# Fitting a minibinder to an IS110 family transposase

The binder covers a largely hydrophobic surface on an IS110 family transposase from Mycobacteriales: one face of a helix and a neighboring loop, with charged side chains around the rim.

Target sequence: MALRQRVWIGIDVGKASHHVCVVDDRGKPCWAGKIGNDQRSIESVIDRARETAIELRWAIDLTSPLAALLITTLLAASEQVDVPRIFRSRFG

Starting minibinder, 68 residues: DEEEEEVLDQGIEALKKAAKKKGVKSIADIAEFIFELFRPSLEKGSFHSAGEELEEFAELLVKRLEKQ

This is the structural model for those sequences.
């Protein structure tokens, strides 16, 4: 597949697994999937994301302890994370 | 929750492993390493950003590390 300039990687944090959704700058889905809440699975999704685009924007829906391994693995891989207000608020 | 604490400890172990690869050896130095890892994400935060939540999360990790 052609390498995009930038994608957003949204992650819905779970207990045993996370749901990952990758969209381009136009909001068009690139791919989605479920990954285990383990370091190997998280490292694999980082590798896949790096094959999708030059610039990666990681957005995590919450910073609970369940996200600890996800966040630390991303940061150790020199990725940056954000918790956008939309994930946190649900407008309510 | 026991599962939450397990994942938190797994995150701490991942941080210790990353710190060891960088030659960081003391708990005080690992705590500084944690904040250095978070710093680019904290600076990237916009208005309405999760900067406070990420900073609180970094503090949570440091507190858990210090209790080991």
């Amino acid at each position: 597949m052609a390498l995009r300039q930038r994608v957003w990687i949204g992650i819905d944090v779970g207990k045993a697994s996370h749901h990952v959704c990758v969209v381009d700058d136009r909001g068009k889905p690139c791919w989605a999937g479920k990954i285990g809440n383990d370091q190997r699975s998280i490292e694999s999704v980082i590798d896949r994301a790096r094959e999708t685009a030059i610039e990666l924007r990681w957005a995590i829906d919450l910073t609970s302890p369940l996200a600890a391994l996800l966040i630390t693995t991303l940061l150790a891989a020199s990725e940056q994370v954000d918790v956008p207000r939309i994930f946190r608020s649900r407008f309510g | 929750d026991e599962e939450e604490e397990e994942v938190l400890d797994q995150g701490i172990e991942a941080l210790k492993k990353a710190a060891k690869k960088k030659g960081v050896k003391s708990i005080a130095d690992i705590a500084e390493f944690i904040f250095e890892l978070f710093r680019p994400s904290l600076e990237k935060g916009s208005f309405h950003s999760a900067g406070e939540e990420l900073e609180e999360f970094a503090e949570l990790l440091v507190k858990r590390l210090e209790k080991q």

Initially, binder helix 1 lies along target Pro65, Leu66, Leu69 and Thr72. Helix 2 covers target Ile71, Leu75, Gln80 and Val81, while helix 3 reaches target residues including Ala68 and Val83.

All structures and outcomes here come from computation, with no experiment behind them. Each design is built from and compared with the reference, meaning the best design so far. Mutations are always in the binder, and target residues are labeled as such.

## 1. Position 11

The first design puts tyrosine in place of Gly11, which grazes target Ala68, Leu69 and Thr72 from helix 1. Predicted affinity falls sharply, and no reliable binding pose emerges. Glycine lets helices approach closely, so an aromatic ring probably has no room here.

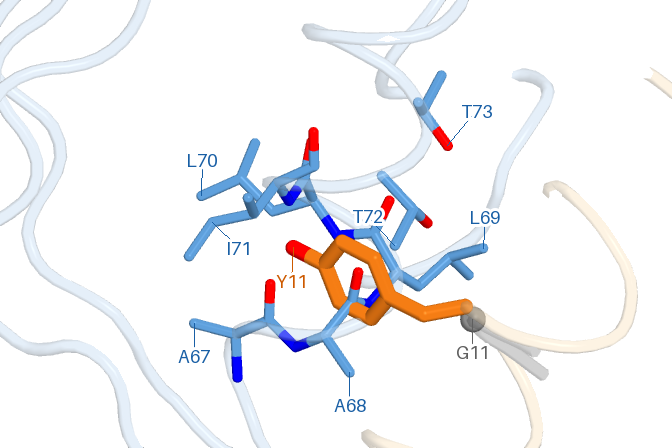
Tyrosine in place of Gly11, overlaid on the earlier pose near target Ala68, Leu69 and Thr72, with the old residue gray, the new one orange and the target blue. These views use one predicted model apiece and draw its polar contacts as dashes; only those that persist from model to model count as bonds in the text.

## 2. Positions 11, 18 and 61

Serine goes in place of Gly11, tryptophan in place of Ala18 and histidine in place of Leu61. Ala18, on helix 1, brushes target Ala76, while Gly11 and helix 3's Leu61 both skim target Ala68 and Thr72. This is a much poorer predicted binder, with no dependable pose. Crowding is plausible, but no single mutation can be blamed.

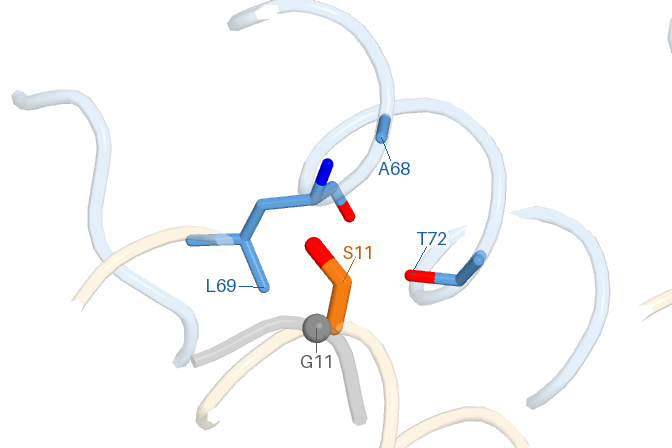
Serine in place of Gly11, beside target Ala68, Leu69 and Thr72.

## 3. Position 53

Helix 3 receives histidine in place of Glu53, which lightly touches target Thr63 and Val83. The predicted effect is negative. Histidine only grazes target Leu62, Val83 and Arg88. Binder Leu54 and Phe57 gain contact with target Leu62, and Phe57 trades target Thr63 for Pro65, but these shifts do not clearly explain the decline.

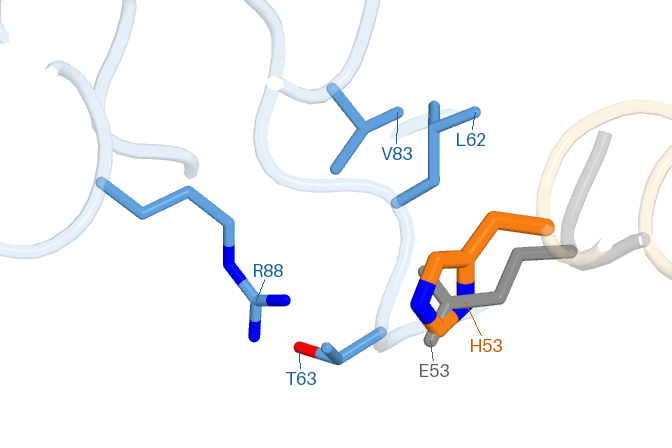
Histidine in place of Glu53, with target Leu62, Thr63, Val83 and Arg88.

## 4. Position 57

Here threonine stands in place of Phe57, whose ring extends from helix 3 onto target Thr63, Ala68 and Ile71. Predicted affinity falls. Threonine hydrogen-bonds to the backbone of target Thr63, which apparently cannot make up for the ring's hydrophobic packing.

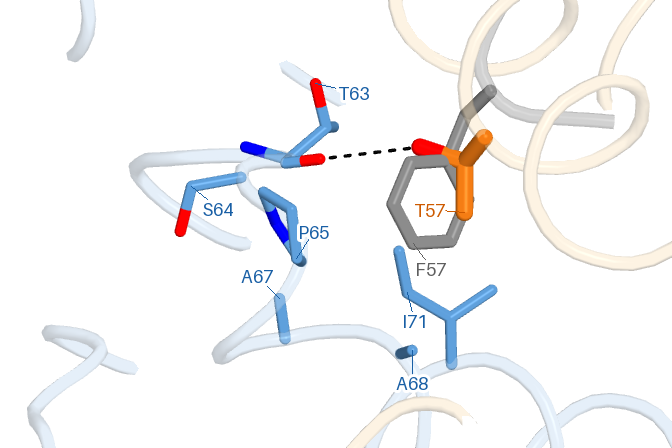
Threonine in place of Phe57, near target Thr63, Ala68 and Ile71.

## 5. Position 8

This design has tryptophan in place of Leu8, a helix 1 residue in glancing contact with target Pro65 and Ala68. The predicted effect is strongly negative, and the binder cannot be placed with confidence. Light contact need not mean spare room: the large ring may obstruct the target or disturb the binder's fold.

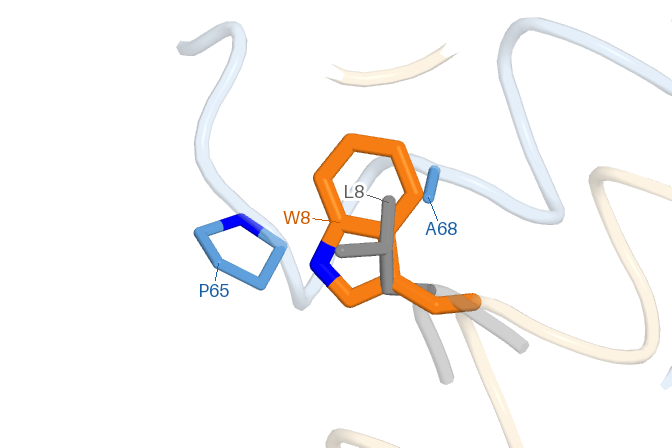
Tryptophan in place of Leu8, beside target Pro65 and Ala68.

## 6. Position 61

Valine goes in place of Leu61, which just reaches target Ala68 and Thr72. Predicted affinity falls steeply, leaving no trustworthy pose. Valine is shorter, branches next to the backbone and favors helices less, so leucine may matter partly by supporting the binder's own structure.

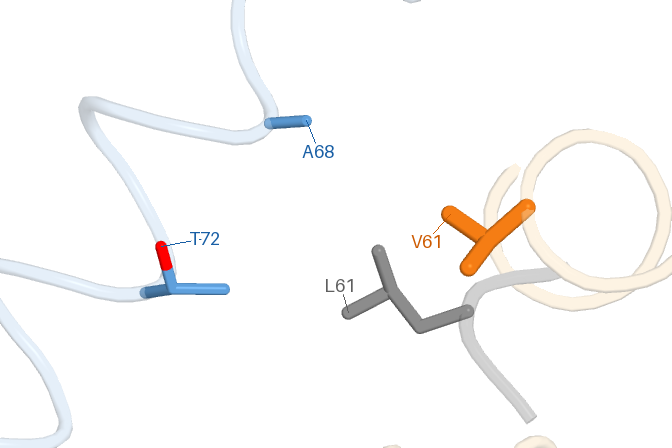
Valine in place of Leu61, near target Ala68 and Thr72.

## 7. Position 14

With the starting design still the reference, helix 1 takes valine in place of Ala14, which skims target Gln39, Leu69 and Thr72. Predicted affinity rises, and this becomes the reference. Valine rests against target Thr72, its two extra methyl groups probably filling a small gap. Elsewhere, binder Val7 gains target Leu69, while Leu54 and Phe57 gain target Leu62. Those Leu62 contacts also appear in design 3, so they are unlikely to explain the gain alone.

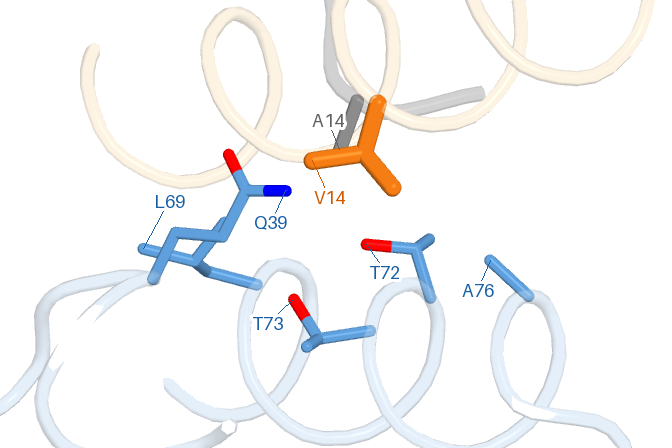
Valine in place of Ala14, among target Gln39, Leu69, Thr72, Thr73 and Ala76.

## 8. Positions 3, 53 and 54

This design combines tryptophan in place of Glu3, aspartate in place of Glu53 and methionine in place of Leu54. Glu3, on helix 1, meets target Lys15. Leu54 sits against target Leu62 and Val83, which Glu53 only brushes. The result is a poorer predicted binder.

Trp3 contacts target Lys15 and Leu66, Met54 contacts target Ile71 and Val83, and Asp53 grazes target Leu62. Salt bridges form elsewhere with target Asp82 and Arg85, but helix 2 loses packing against target Leu75, Gln80 and Val81, which may outweigh them.

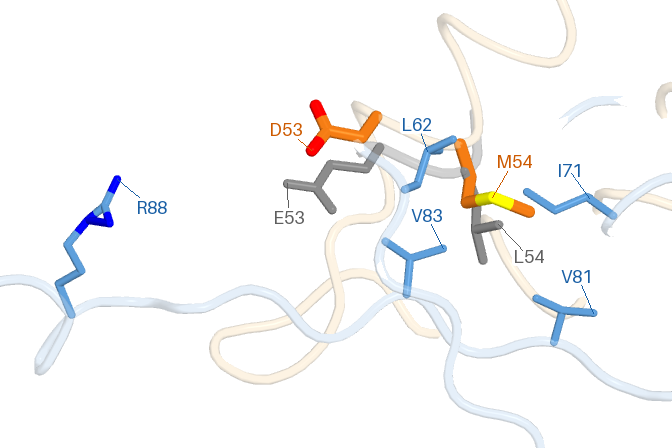
Methionine in place of Leu54 and aspartate in place of Glu53, with target Leu62, Ile71, Val81, Val83 and Arg88.

## 9. Position 44

Glutamate in place of Lys44 reverses a charge on helix 2, where lysine just reaches target Gln80. Predicted affinity is essentially unchanged, and the reference stays. Glutamate makes the same faint contact, suggesting that charge matters little here.

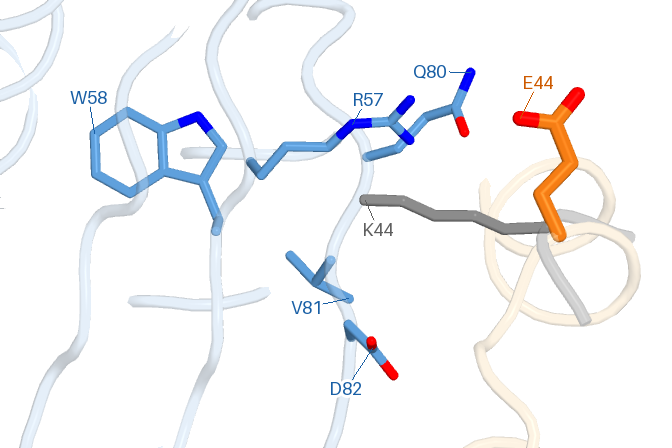
Glutamate in place of Lys44, near target Arg57, Gln80 and Asp82.

## 10. Positions 38, 44 and 53

Histidine goes in place of Phe38, arginine in place of Lys44 and isoleucine in place of Glu53. Phe38, on helix 2, presses against target Ile71 and Leu75, while the other two make only marginal contacts. The predicted effect is severely negative, with no convincing pose. A polar ring on that hydrophobic patch is a likely cause, although it is not tested alone.

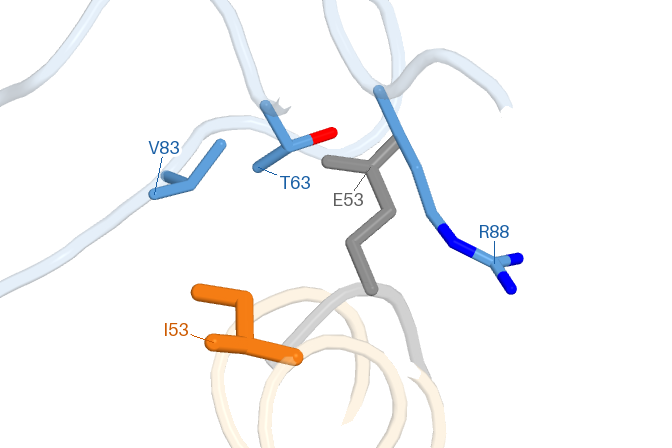
Isoleucine in place of Glu53, with target Thr63, Val83 and Arg88.

## 11. Positions 10, 41 and 44

The mutations are phenylalanine in place of Gln10, histidine in place of Ser41 and tryptophan in place of Lys44. Gln10, on helix 1, lies against target Leu69. On helix 2, Ser41 hydrogen-bonds to the backbone of target Val81, and Lys44 brushes target Gln80. Predicted affinity falls.

Phe10 keeps the Leu69 contact, His41 keeps the hydrogen bond while meeting target Leu75 and Gln80, and Trp44 lies on target Arg57 and Gln80. Binder Pro40 loses target Gln80, so the larger rings may be displacing an existing fit.

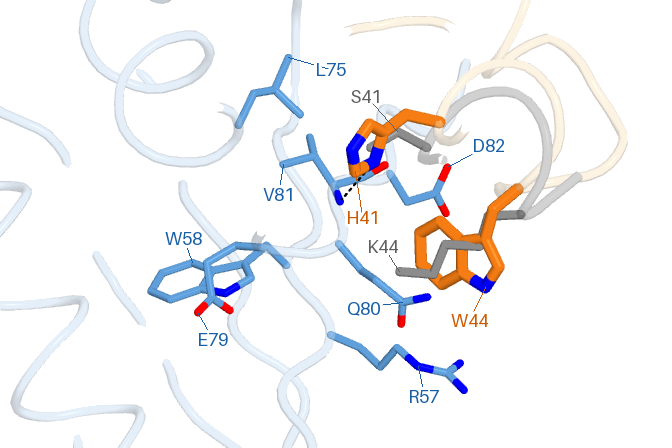
Histidine in place of Ser41 and tryptophan in place of Lys44, near target Arg57, Leu75, Gln80 and Val81.

## 12. Position 48

A binder loop receives arginine in place of His48, which has no lasting contact with the target. The predicted effect is neutral, and the mutation is not kept. Arginine finds no steady partner either, probably because this position faces solvent.

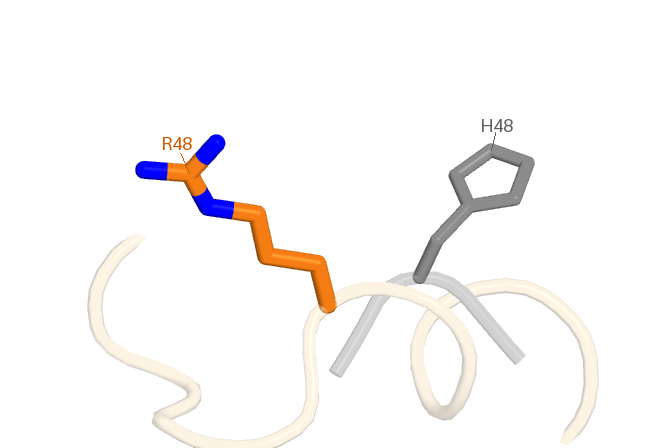
Arginine in place of His48, with no target residue near enough to draw.

## 13. Position 18

Glutamate goes in place of Ala18, which does not consistently touch the target in this reference. Predicted affinity holds about level, so alanine stays. Glutamate reaches target Ala76 and binder Val7 gains target Ala68, but these contacts seem to add little.

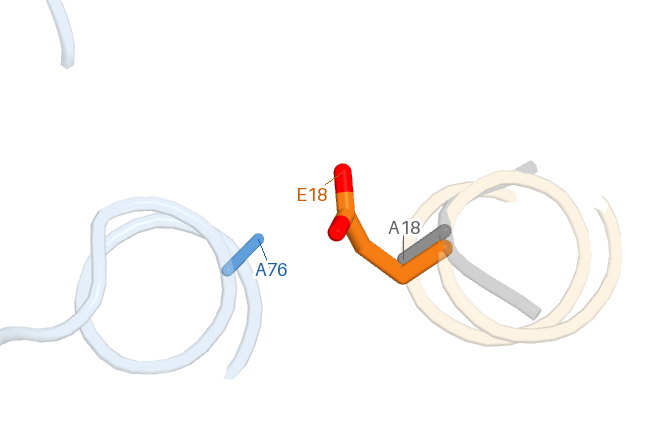
Glutamate in place of Ala18, beside target Ala76.

## 14. Positions 7, 37 and 41

This design carries threonine in place of Val7, tryptophan in place of Leu37 and valine in place of Ser41. Val7 covers target Leu66 and Leu69, helix 2's Leu37 meets target Leu75, and Ser41 bonds to target Val81. It is a poorer predicted binder.

Thr7 adds a hydrogen bond to target Asn37, Trp37 spreads over target Thr72, Leu75 and Ala76, and Val41 touches target Val81 and Val83. However, the backbone hydrogen bond disappears, and binder Leu15 and Leu61 lose target Thr72. Either loss could contribute.

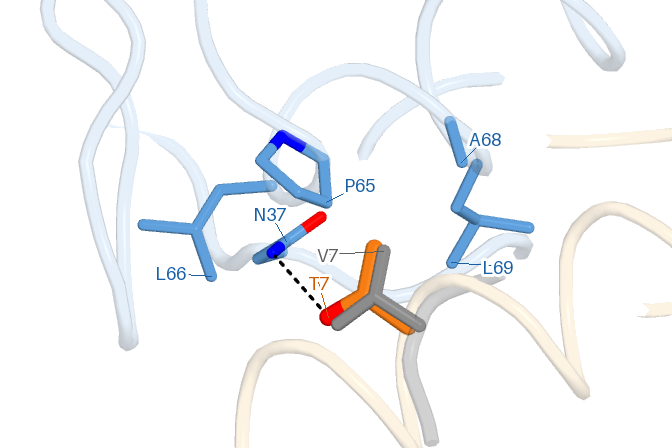
Threonine in place of Val7, near target Asn37, Leu66 and Leu69.

## 15. Positions 37, 47 and 61

Methionine stands in place of Leu37, arginine in place of Phe47 and isoleucine in place of Leu61. The leucines contact target Leu75 and Thr72 respectively, while loop residue Phe47 has no steady target partner. The predicted effect is negative.

The binder shifts on the surface. Met37 retains target Leu75 and Arg47 grazes target Pro84 and Arg85, but Ile61 loses contact and Ser41 gives up its bond to target Val81. As in design 6, branching near the backbone may suit position 61 poorly, though the accompanying mutations cloud that reading.

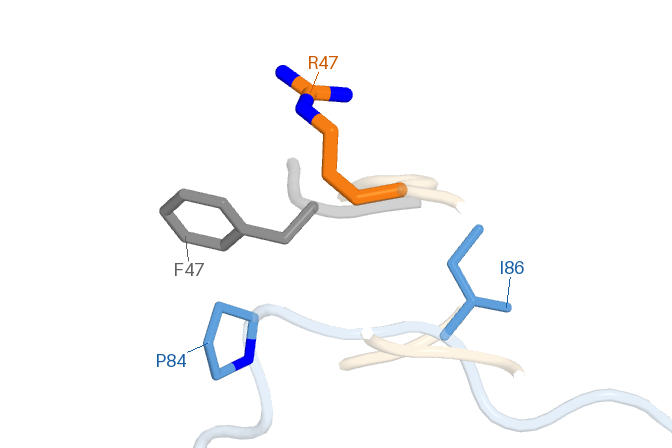
Arginine in place of Phe47, with the old binder overlaid on the new pose near target Pro84 and Ile86.

## 16. Positions 11, 54 and 57

Tyrosine goes in place of Gly11, isoleucine in place of Leu54 and methionine in place of Phe57. Gly11 skims the target helix, Leu54 meets target Leu62 and Val83, and Phe57 nestles among target Leu62, Pro65, Ala67, Ala68 and Ile71. Predicted affinity falls sharply, and no credible pose remains. Tyr11 does this alone in design 1, so little can be learned about the other two mutations.

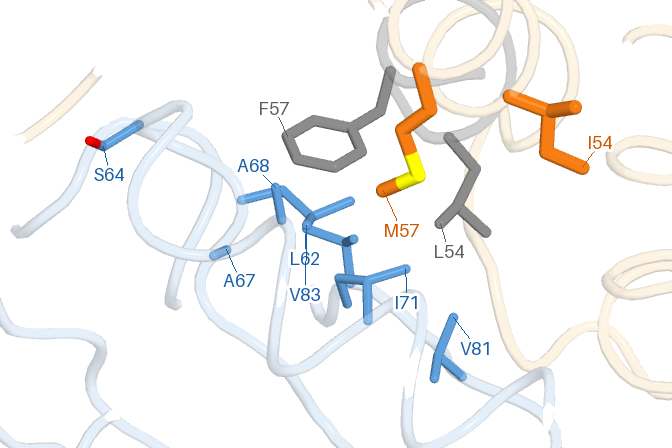
Methionine in place of Phe57 and isoleucine in place of Leu54, overlaid on the earlier pose near target Leu62, Ala68, Ile71 and Val83.

## 17. Positions 12, 27 and 53

This design has valine in place of Ile12, lysine in place of Ile27 and glutamine in place of Glu53. The isoleucines, on helices 1 and 2, make no sustained target contact, and Glu53 brushes target Leu62, Val83 and Arg88. It is a better predicted binder and becomes the reference. Gln53 settles against target Val83, perhaps because a neutral amide is easier to bury than a carboxylate. The other mutations could act through the binder's fold, so the credit belongs to the set.

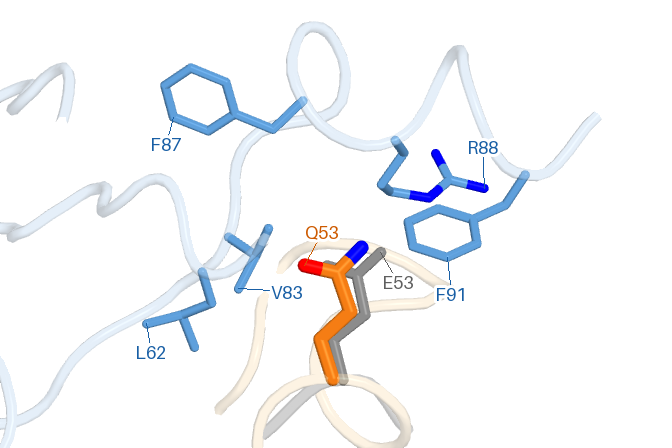
Glutamine in place of Glu53, among target Leu62, Val83, Phe87, Arg88 and Phe91.

## What this target wants from a binder

The best overall is design 17, a far better predicted binder than the start, with a confidently modeled interface. It carries Val12, Val14, Lys27 and Gln53.

Final sequence: DEEEEEVLDQGVEVLKKAAKKKGVKSKADIAEFIFELFRPSLEKGSFHSAGEQLEEFAELLVKRLEKQ

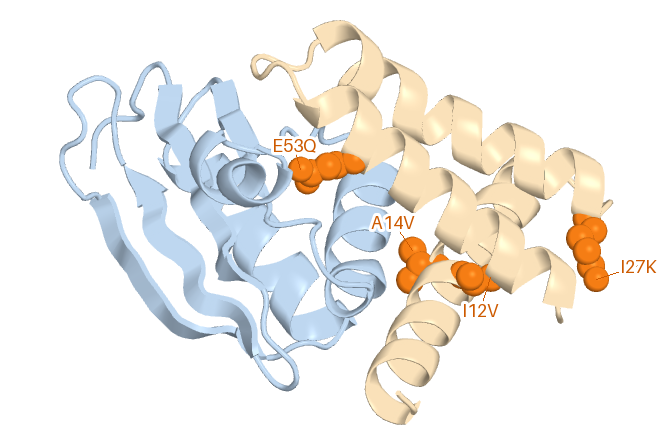
The final complex, with the target pale blue, the binder pale orange and the side chains that differ from the start as orange spheres.

The predictions favor a close, mostly hydrophobic fit along the target helix. On binder helix 1, that means glycine at 11, leucine at 8 and valine at 14, the last resting on target Thr72. On helix 3, they favor an aromatic Phe57 against target Ala68 and Ile71, and leucine at 61.

With less certainty, since the evidence comes from combined mutations, they favor Phe38 on target Ile71 and Leu75, a small hydrogen-bonding Ser41 at target Val81, and a neutral Gln53 beside target Val83. In the final model, binder Ser46, Phe47 and Ser49 also engage the target between Asp82 and Arg88.

The predictions argue against bulky rings at binder positions 8 and 11, threonine at 57, valine at 61 and histidine at 53. The single mutations at 18, 44 and 48 make little difference, and designs that add contacts while giving up established packing often have lower predicted affinity.